Client: How does an antibody grip a β-sheet surface that mixes greasy side chains with charged ones and with backbone groups that need hydrogen bonds? My target is a bacterial protein containing the NikR nickel-binding C-terminal domain.

Target: MSKRVGFVGIIIEDRKKAAHAVNEILSEHAEIIVARVGLPYRERGCSVITLIVDATTDELGALTGRLGALDGVTVKSGLTKQSPS

Starting antibody Fv: VH: QVQLVESGGGVVRPGRSLRLSCAASGFTFSSYDMNWVRQAPGKGLEWVAYIDKSSSYIYYRDSVKGRFTISRDDSKNTLYLQMNSLRTEDTAVYYCARTPEFYVRGKDFVVLLDVWGLGTTVTVSS VL: DIVMTQSPLSLSVTPGEPASISCRSSQSVVYNKIVNLLDWYLQKPGHSPQLLIYLASNRFSGVPDRFSGSGSGTEYTLKISRVEAEDVGVYYCMQSFEVPATFGQGTKLEIK

Predicted starting complex, target first:
């Protein structure tokens, strides 16, 4: 399967103390992560992580599945269509 | 609440020095890269300098290199800009600004300005 | 230095109508063909700038969904689907592809 450019949005509720577990998972998948931005959203008691990934559907699914299993973590993701050239 | 407050601005003659400070509160200062950005009266924004959280990567715009020194004291949650040999074209409001945890594979220079200070005014005139 | 050129420099919009601001860079600001190192800021009158859009198309927390960003390479666009009175100010694009980071000249948005 070929790699495609993808987006992953991660919302971490501050009260659940999931940030360490999220960071460990991200470090284990570092090879597909091209960019990441971590932003606190204190007004809503959460943090947001935005990822740009270069991944197969299997690699993205492995990452998002592990993240989504964490209590207090919401994940949304998508891959772009593979472009010719 | 996250806040950045600059101080140390003033009116000085060309060739003199000023030291700007930026007091950070409401976040773990030592975890964030920091920047100075300036805005001359009636003009646009101009990035000035960057320092990463470990003080290992420091960058300046060319027009201030050798005259300005960015530094940080994480024990005091304070960012600094030492400005030497001031020129009239350095006249501006100076903002400190935070870069969030921001990673791009293979890049040492990453800037995104998610929190801005209130600004402090530096006027350099004869 | 990468020159960022905004168009228009001034924009007068009837409330409720759309607005579009373009930003052109003198060279590509796309890192590794994937990461658009282009952000948008708003400076409201009398205030410090604030982040609106990062990495070309991602809305910063708390920014209304009437704001959207798009583009790649050397051409980027900020759109406001329905302008409101609170949107008045100067809009800046910024690249961080290389040192020094550089801003566009700004686009002043006013209500007609």

Consultant: It has to repay each polar group for the water it displaces. All structures here, and all gains or losses in binding, are computed rather than measured. Numbering is sequential along each chain, and the parent sequence means the best design so far.

Client: Would heavy p.Gly26Trp/light p.Ile34Met strengthen the grip?

Consultant: Yes, predicted binding strengthens, and this becomes the parent sequence. In CDR-H1, tryptophan gives up glycine's backbone hydrogen bond to target Arg42. In CDR-L1, methionine lies against target Val5, Val34 and Asp54, as isoleucine does, so the contacts leave the gain unexplained.

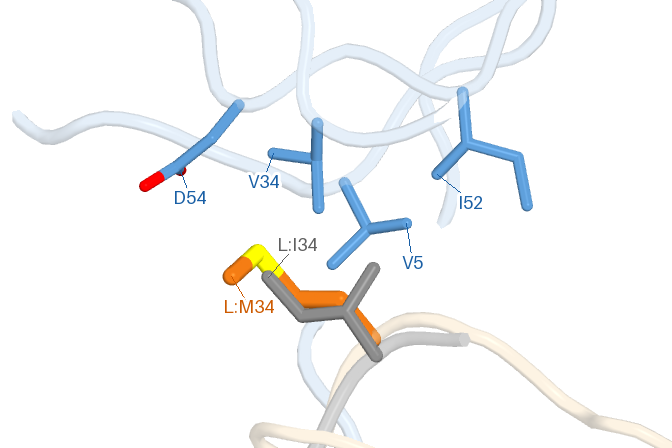
Light p.Ile34Met, with the old side chain gray, the new one orange, and target Val5, Val34, Ile52 and Asp54 blue. Each close-up shows one of several predicted models, with close polar atoms joined by dashes; the text goes by what most predictions agree on, which may be fewer bonds.

Client: Is heavy p.Tyr103Phe/light p.Tyr54Val a downgrade from that parent sequence?

Consultant: Yes, a predicted downgrade. Heavy Phe103, in CDR-H3, keeps the backbone bond and packing with target Arg36. Light Tyr54, in the framework, covers target Val37, Leu39 and Thr50 and hydrogen-bonds to that threonine, whereas valine only grazes Val37. The lost coverage is the likelier cause.

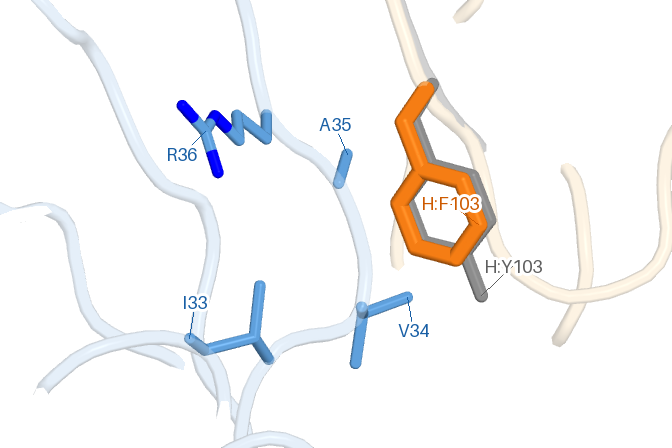
Heavy p.Tyr103Phe beside target Ile33 through Arg36.

Client: Does heavy p.Arg105Val/light p.Ser61Asp leave the target bound more firmly?

Consultant: No, far less firmly in the prediction, with no reliable pose. Heavy Arg105, in CDR-H3, hydrogen-bonds to the backbone of target Ala30, Glu31 and Ile33 at a helix end, which valine's side chain cannot do. Light Ser61, in CDR-L2, rests on target Tyr41, where a charge might also hurt.

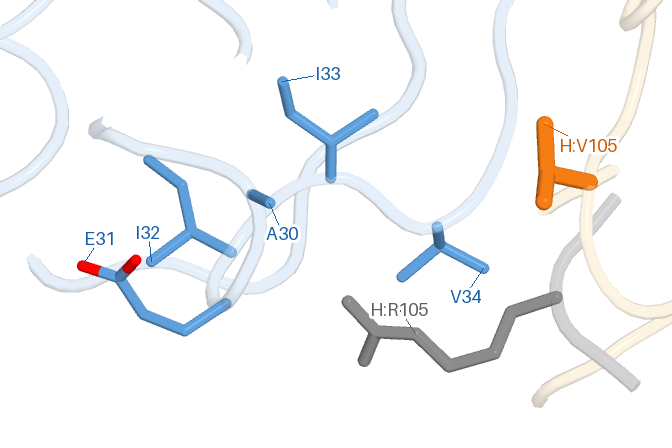
Heavy p.Arg105Val, laid onto the parent's pose, near target Ala30 through Val34.

Client: Does heavy p.Tyr103Asp/light p.Met34Tyr undermine what the parent sequence does well?

Consultant: Yes, it undermines modelled binding. Heavy Asp103 keeps the backbone bond to target Arg36 but stops packing against it. Light Tyr34 adds contact with target Pro84 and a hydrogen bond to target Asp54, yet the pair still loses, perhaps for want of the heavy-chain ring.

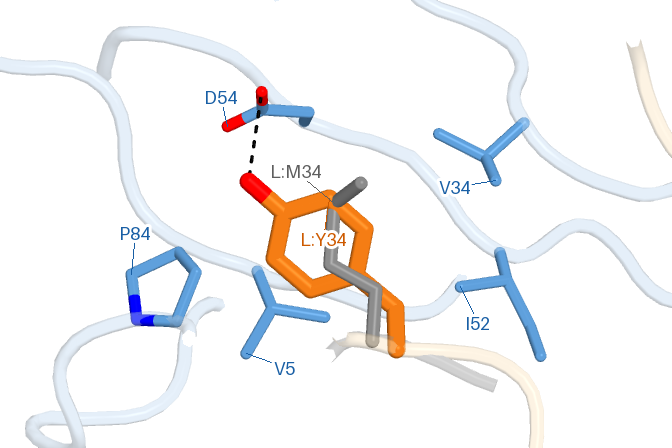
Light p.Met34Tyr among target Val5, Val34, Asp54 and Pro84.

Client: Would heavy p.Phe102Asp/light p.Lys33Asn tighten the hold?

Consultant: No, the predicted hold weakens sharply, and the pose becomes uncertain. Heavy Phe102, in CDR-H3, sits on target Val37, while light Lys33, in CDR-L1, merely brushes target Ser85. Putting a carboxylate against a hydrophobic residue is probably the larger cost.

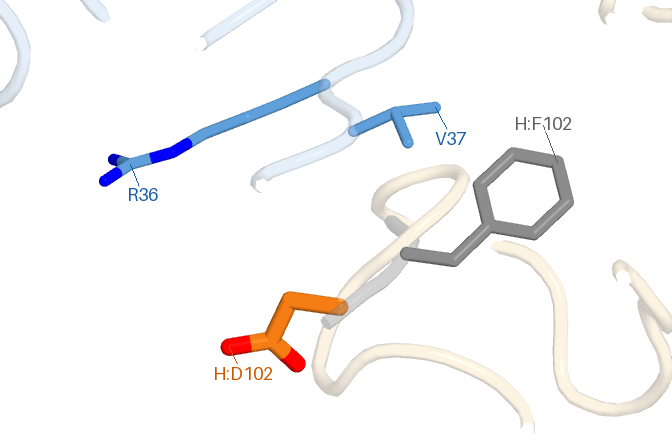
Heavy p.Phe102Asp, laid onto the parent's pose, beside target Arg36 and Val37.

Client: Should heavy p.Arg105Phe/p.Asp114Leu count as a downgrade?

Consultant: Yes, a large computed downgrade, without a dependable pose. Phenylalanine cannot donate arginine's hydrogen bonds to the target backbone. Heavy Asp114, also in CDR-H3, contacts target Leu39; leucine looks compatible there, but its own effect cannot be separated.

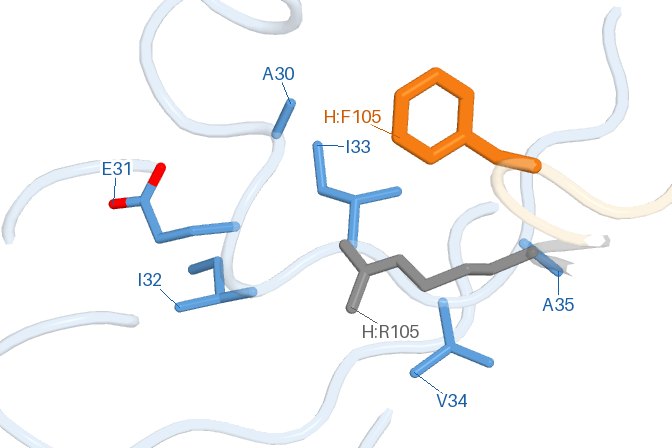
Heavy p.Arg105Phe near target Ala30 through Ala35.

Client: I'm curious whether heavy p.Pro100Leu/p.Asp114Trp holds the target more firmly.

Consultant: No, it is expected to hold much less firmly, and no trustworthy pose emerges. Both original CDR-H3 residues lean on target Leu39. Larger replacements may crowd it, and losing proline may loosen the loop.

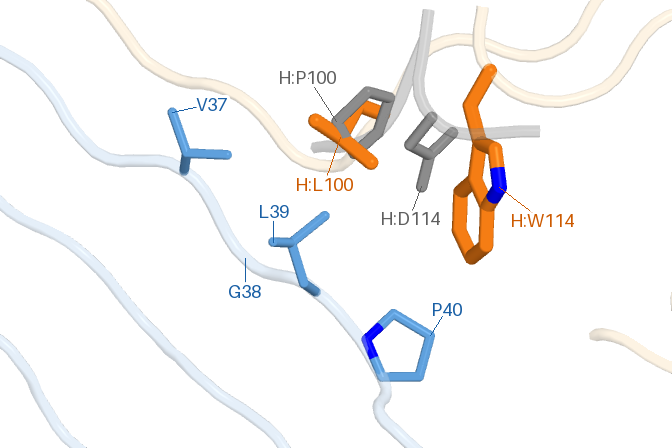
Heavy p.Pro100Leu/p.Asp114Trp around target Val37 through Pro40.

Client: Does heavy p.Arg105Lys undermine the parent sequence?

Consultant: No, predicted binding keeps pace, though the edit is not retained. Lysine keeps the main-chain pairing with target Val34 and the bond to target Glu31's backbone, losing those to Ala30 and Ile33. A long, positively charged donor apparently suffices.

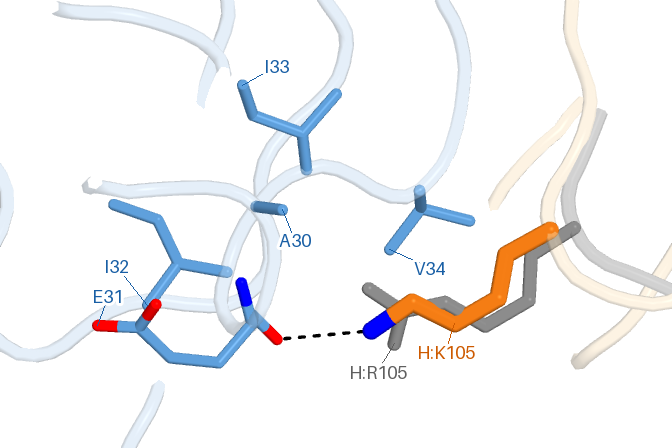
Heavy p.Arg105Lys near target Ala30 through Val34.

Client: Would heavy p.Trp26Gly strengthen the grip?

Consultant: No, modelled binding stays roughly where it is, and tryptophan remains. Glycine restores the backbone bond to target Arg42 without evident benefit. Since this reversal matters so little, light Met34 probably accounts for the first variant's gain.

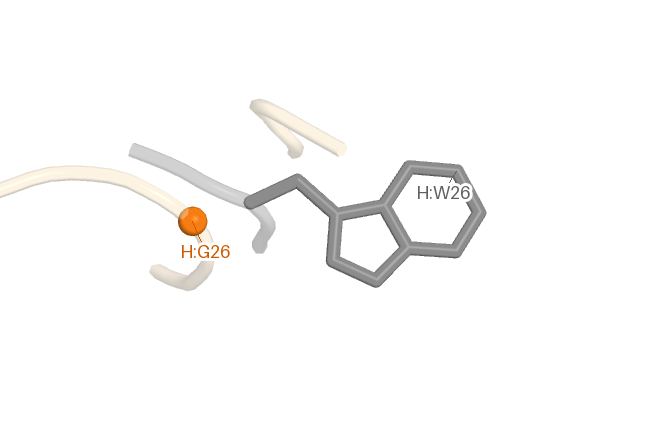
Heavy p.Trp26Gly, with no target residue close enough to draw.

Client: Is light p.Met34Ile/p.Val35Ile a step down?

Consultant: Yes, a predicted step down. Light Ile34 here loses contact with target Asp54. Its CDR-L1 neighbor, Ile35, touches target Val34 as well as Ala35 and Ile52. Flexible methionine beside a small valine may fit better than adjacent isoleucines.

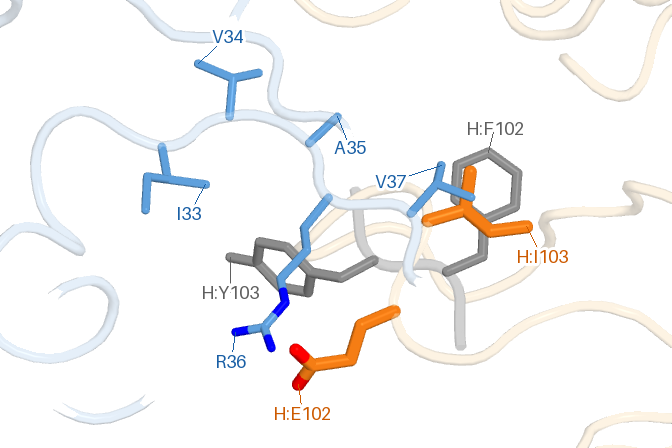
Heavy p.Phe102Glu/p.Tyr103Ile, laid onto the parent's pose, along target Ile33 through Val37.

Client: That pair belongs after another variant, so take them in order. Does heavy p.Phe102Glu/p.Tyr103Ile bind more firmly, and where does the light pair then leave us?

Consultant: No, the heavy pair binds far less firmly by prediction, with no settled pose. It removes the rings lying on target Val37 and Arg36, which plausibly support CDR-H3's backbone pairing with that strand. Light p.Met34Ile/p.Val35Ile follows from the same parent sequence, and neither pair is kept.

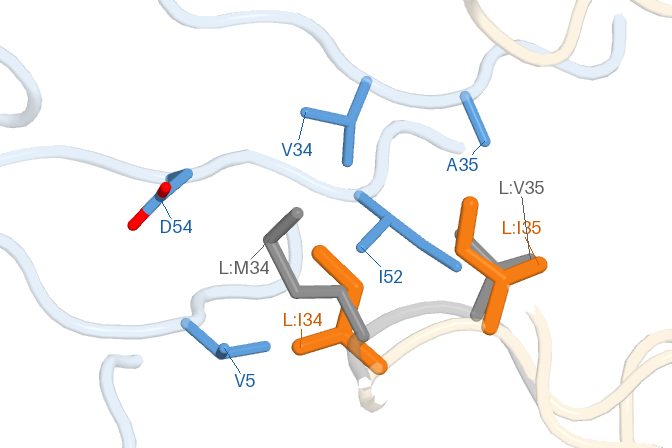
Light p.Met34Ile/p.Val35Ile against target Val5, Val34, Ala35, Ile52 and Asp54.

Client: Does heavy p.Tyr103Trp/light p.Tyr54Met undermine the interface?

Consultant: No, computed binding keeps pace, and the parent sequence stands. Heavy Trp103 keeps the target Arg36 contacts and reaches Ile33, while heavy Leu112 gains target Val37. Light Met54 loses the hydrogen bond but, unlike valine, still covers target Val37, Leu39 and Thr50, suggesting that coverage matters more.

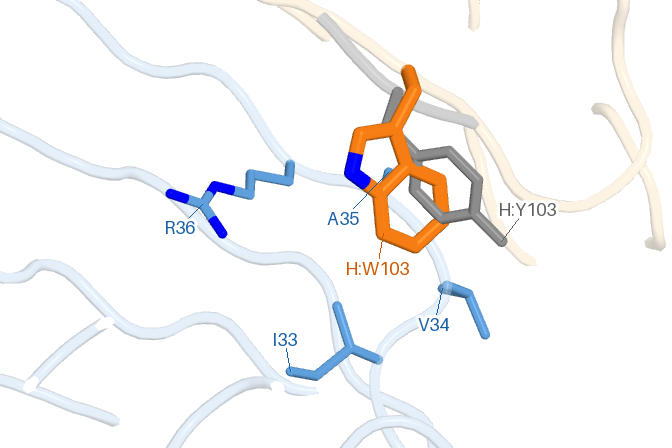
Heavy p.Tyr103Trp beside target Ile33 through Arg36.

Client: Would light p.Asn58Tyr improve the grip?

Consultant: Yes, predicted binding strengthens, and the edit is carried forward. Asparagine at this CDR-L2 position scarcely reaches target Thr50. Tyrosine settles against both Thr50 and target Phe7, probably burying surface that the short amide leaves exposed.

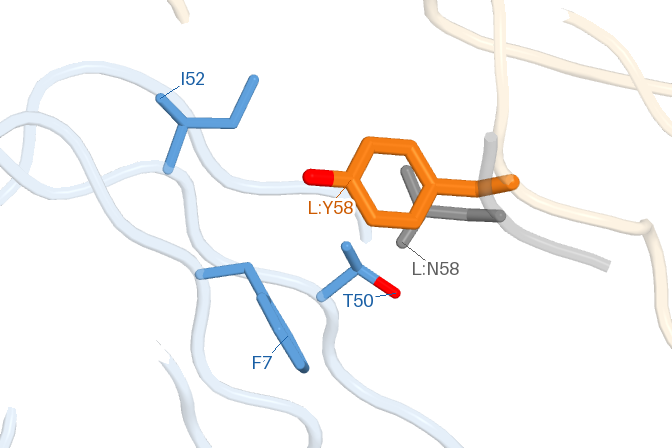
Light p.Asn58Tyr beside target Phe7, Thr50 and Ile52.

Client: Should we consider heavy p.Arg98Lys/light p.Tyr54Phe a downgrade?

Consultant: No, a predicted upgrade, and both edits join the parent sequence. Heavy Lys98, in CDR-H3, loses arginine's faint contact with target Pro40. Light Phe54 keeps the packing on target Val37, Leu39 and Thr50 without the hydrogen bond. This largely nonpolar patch may prefer a plain ring, but neither edit is isolated.

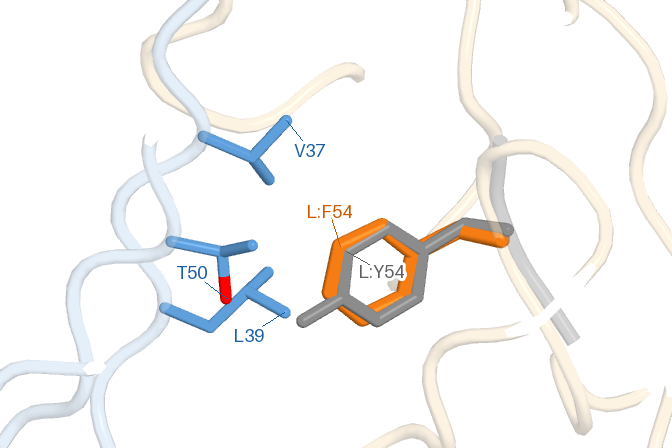
Light p.Tyr54Phe against target Val37, Leu39 and Thr50.

Client: Does light p.Lys33Arg leave the target held more firmly?

Consultant: No, about as firmly in the model, so it is set aside. Lysine has no steady partner, while arginine hydrogen-bonds to the backbone of target Ser85. That chain end may be too mobile to offer much.

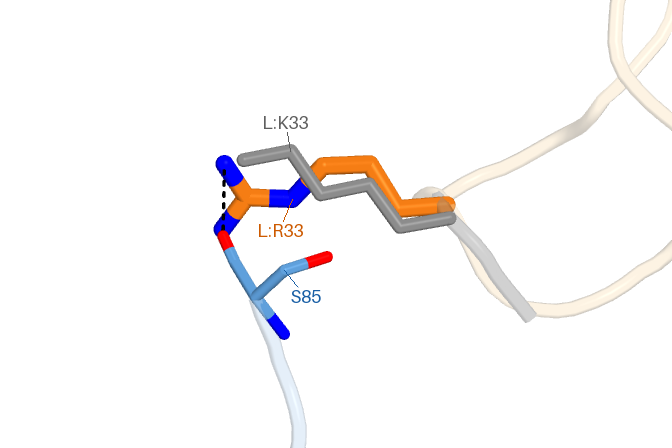
Light p.Lys33Arg near target Ser85.

Client: Does heavy p.Arg105His/light p.Met34Trp undercut the parent sequence?

Consultant: Yes, predicted binding suffers badly. Heavy His105 keeps the target Val34 contacts but loses the bonds to Ala30, Glu31 and Ile33, presumably for lack of reach. Light Trp34 keeps target Val5 but trades Val34 and Asp54 for Gln82. Either loss could matter.

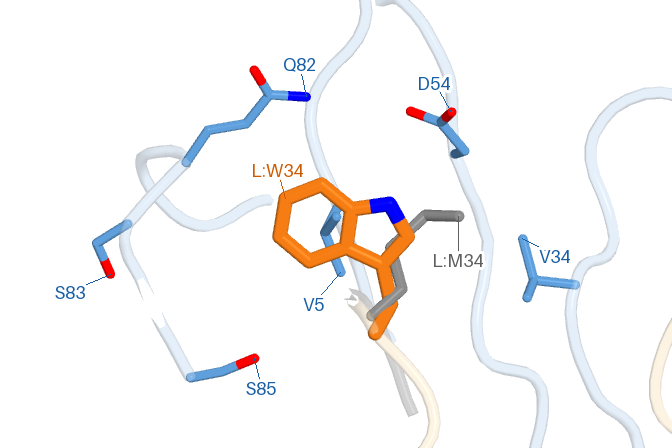
Light p.Met34Trp among target Val5, Val34, Asp54 and Gln82.

Client: Would light p.Lys33Arg/p.Phe60Ala strengthen the hold?

Consultant: Yes, computed binding strengthens, and both edits are kept. Light Arg33 just skims target Pro84. In CDR-L2, Ala60 gives up most of phenylalanine's contact with target Leu39, but light Ser61 gains a bond to target Pro40's backbone and heavy Leu112 meets target Val37. Since the arginine alone changes little, alanine probably helps, perhaps by letting its neighbors settle closer.

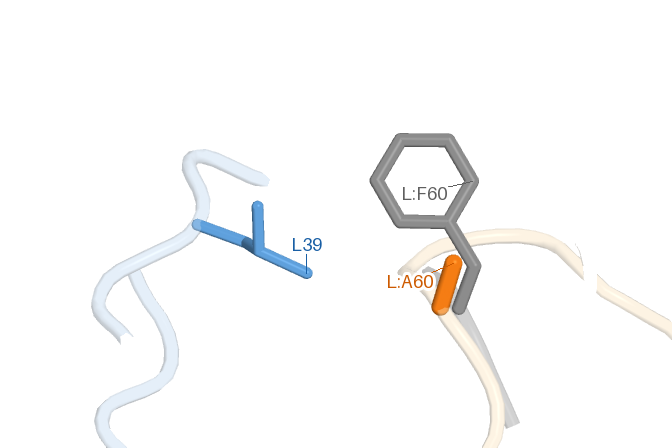
Light p.Phe60Ala beside target Leu39.

Client: Is light p.Phe54Trp/p.Ser61Asn a downgrade?

Consultant: Yes, a large predicted downgrade. Light Trp54 still covers target Val37, Leu39 and Thr50, and light Asn61 still engages target Pro40 and Tyr41. Crowding is possible, but the contacts do not explain the drop.

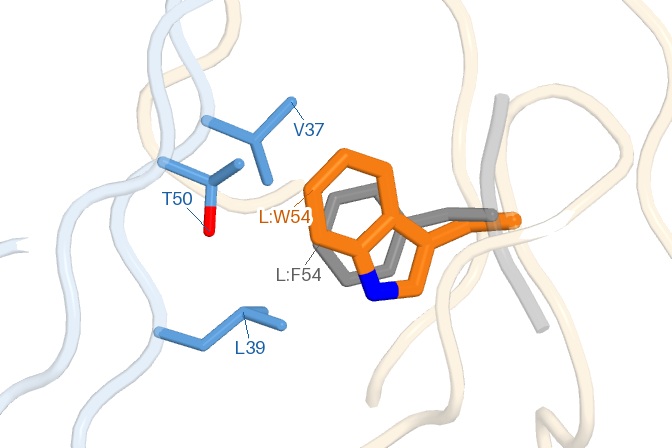
Light p.Phe54Trp against target Val37, Leu39 and Thr50.

Client: Which design comes out best?

Consultant: The one carrying heavy p.Gly26Trp/p.Arg98Lys and light p.Lys33Arg/p.Ile34Met/p.Tyr54Phe/p.Asn58Tyr/p.Phe60Ala. It is predicted to bind far better than the start, with a confidently modelled interface.

Its sequence: VH: QVQLVESGGGVVRPGRSLRLSCAASWFTFSSYDMNWVRQAPGKGLEWVAYIDKSSSYIYYRDSVKGRFTISRDDSKNTLYLQMNSLRTEDTAVYYCAKTPEFYVRGKDFVVLLDVWGLGTTVTVSS VL: DIVMTQSPLSLSVTPGEPASISCRSSQSVVYNRMVNLLDWYLQKPGHSPQLLIFLASYRASGVPDRFSGSGSGTEYTLKISRVEAEDVGVYYCMQSFEVPATFGQGTKLEIK

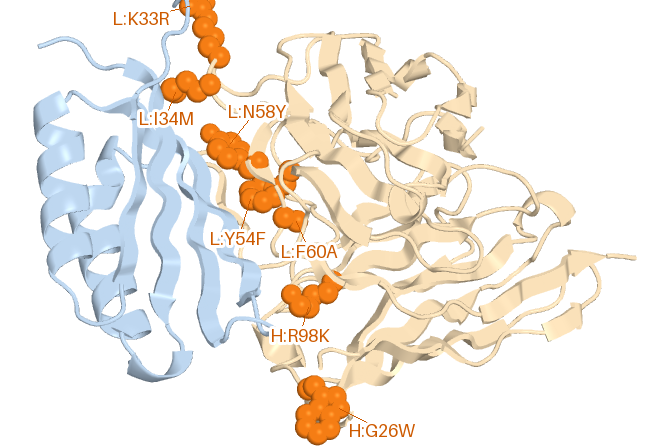
The whole final complex, target pale blue and binder pale orange, with side chains that differ from the start as orange spheres.

Client: What does this target want from a binder?

Consultant: The predictions favor a CDR-H3 whose heavy Glu101, Tyr103 and Arg105 pair backbones with target Gly38, Arg36 and Val34. They favor aromatic rings at heavy 102 and 103, arginine or lysine at heavy 105 to meet the helix end, and keeping heavy Pro100 and Asp114 beside target Leu39.

On the light chain, they favor flexible Met34 beside small Val35, phenylalanine at 54, tyrosine at 58 reaching target Phe7, and small residues at 60 and 61. Although the evidence comes from paired edits, they argue against acids at heavy 102 or 103, short or nonpolar side chains at heavy 105, bulky rings at light 34, and anything as small as valine or as large as tryptophan at light 54.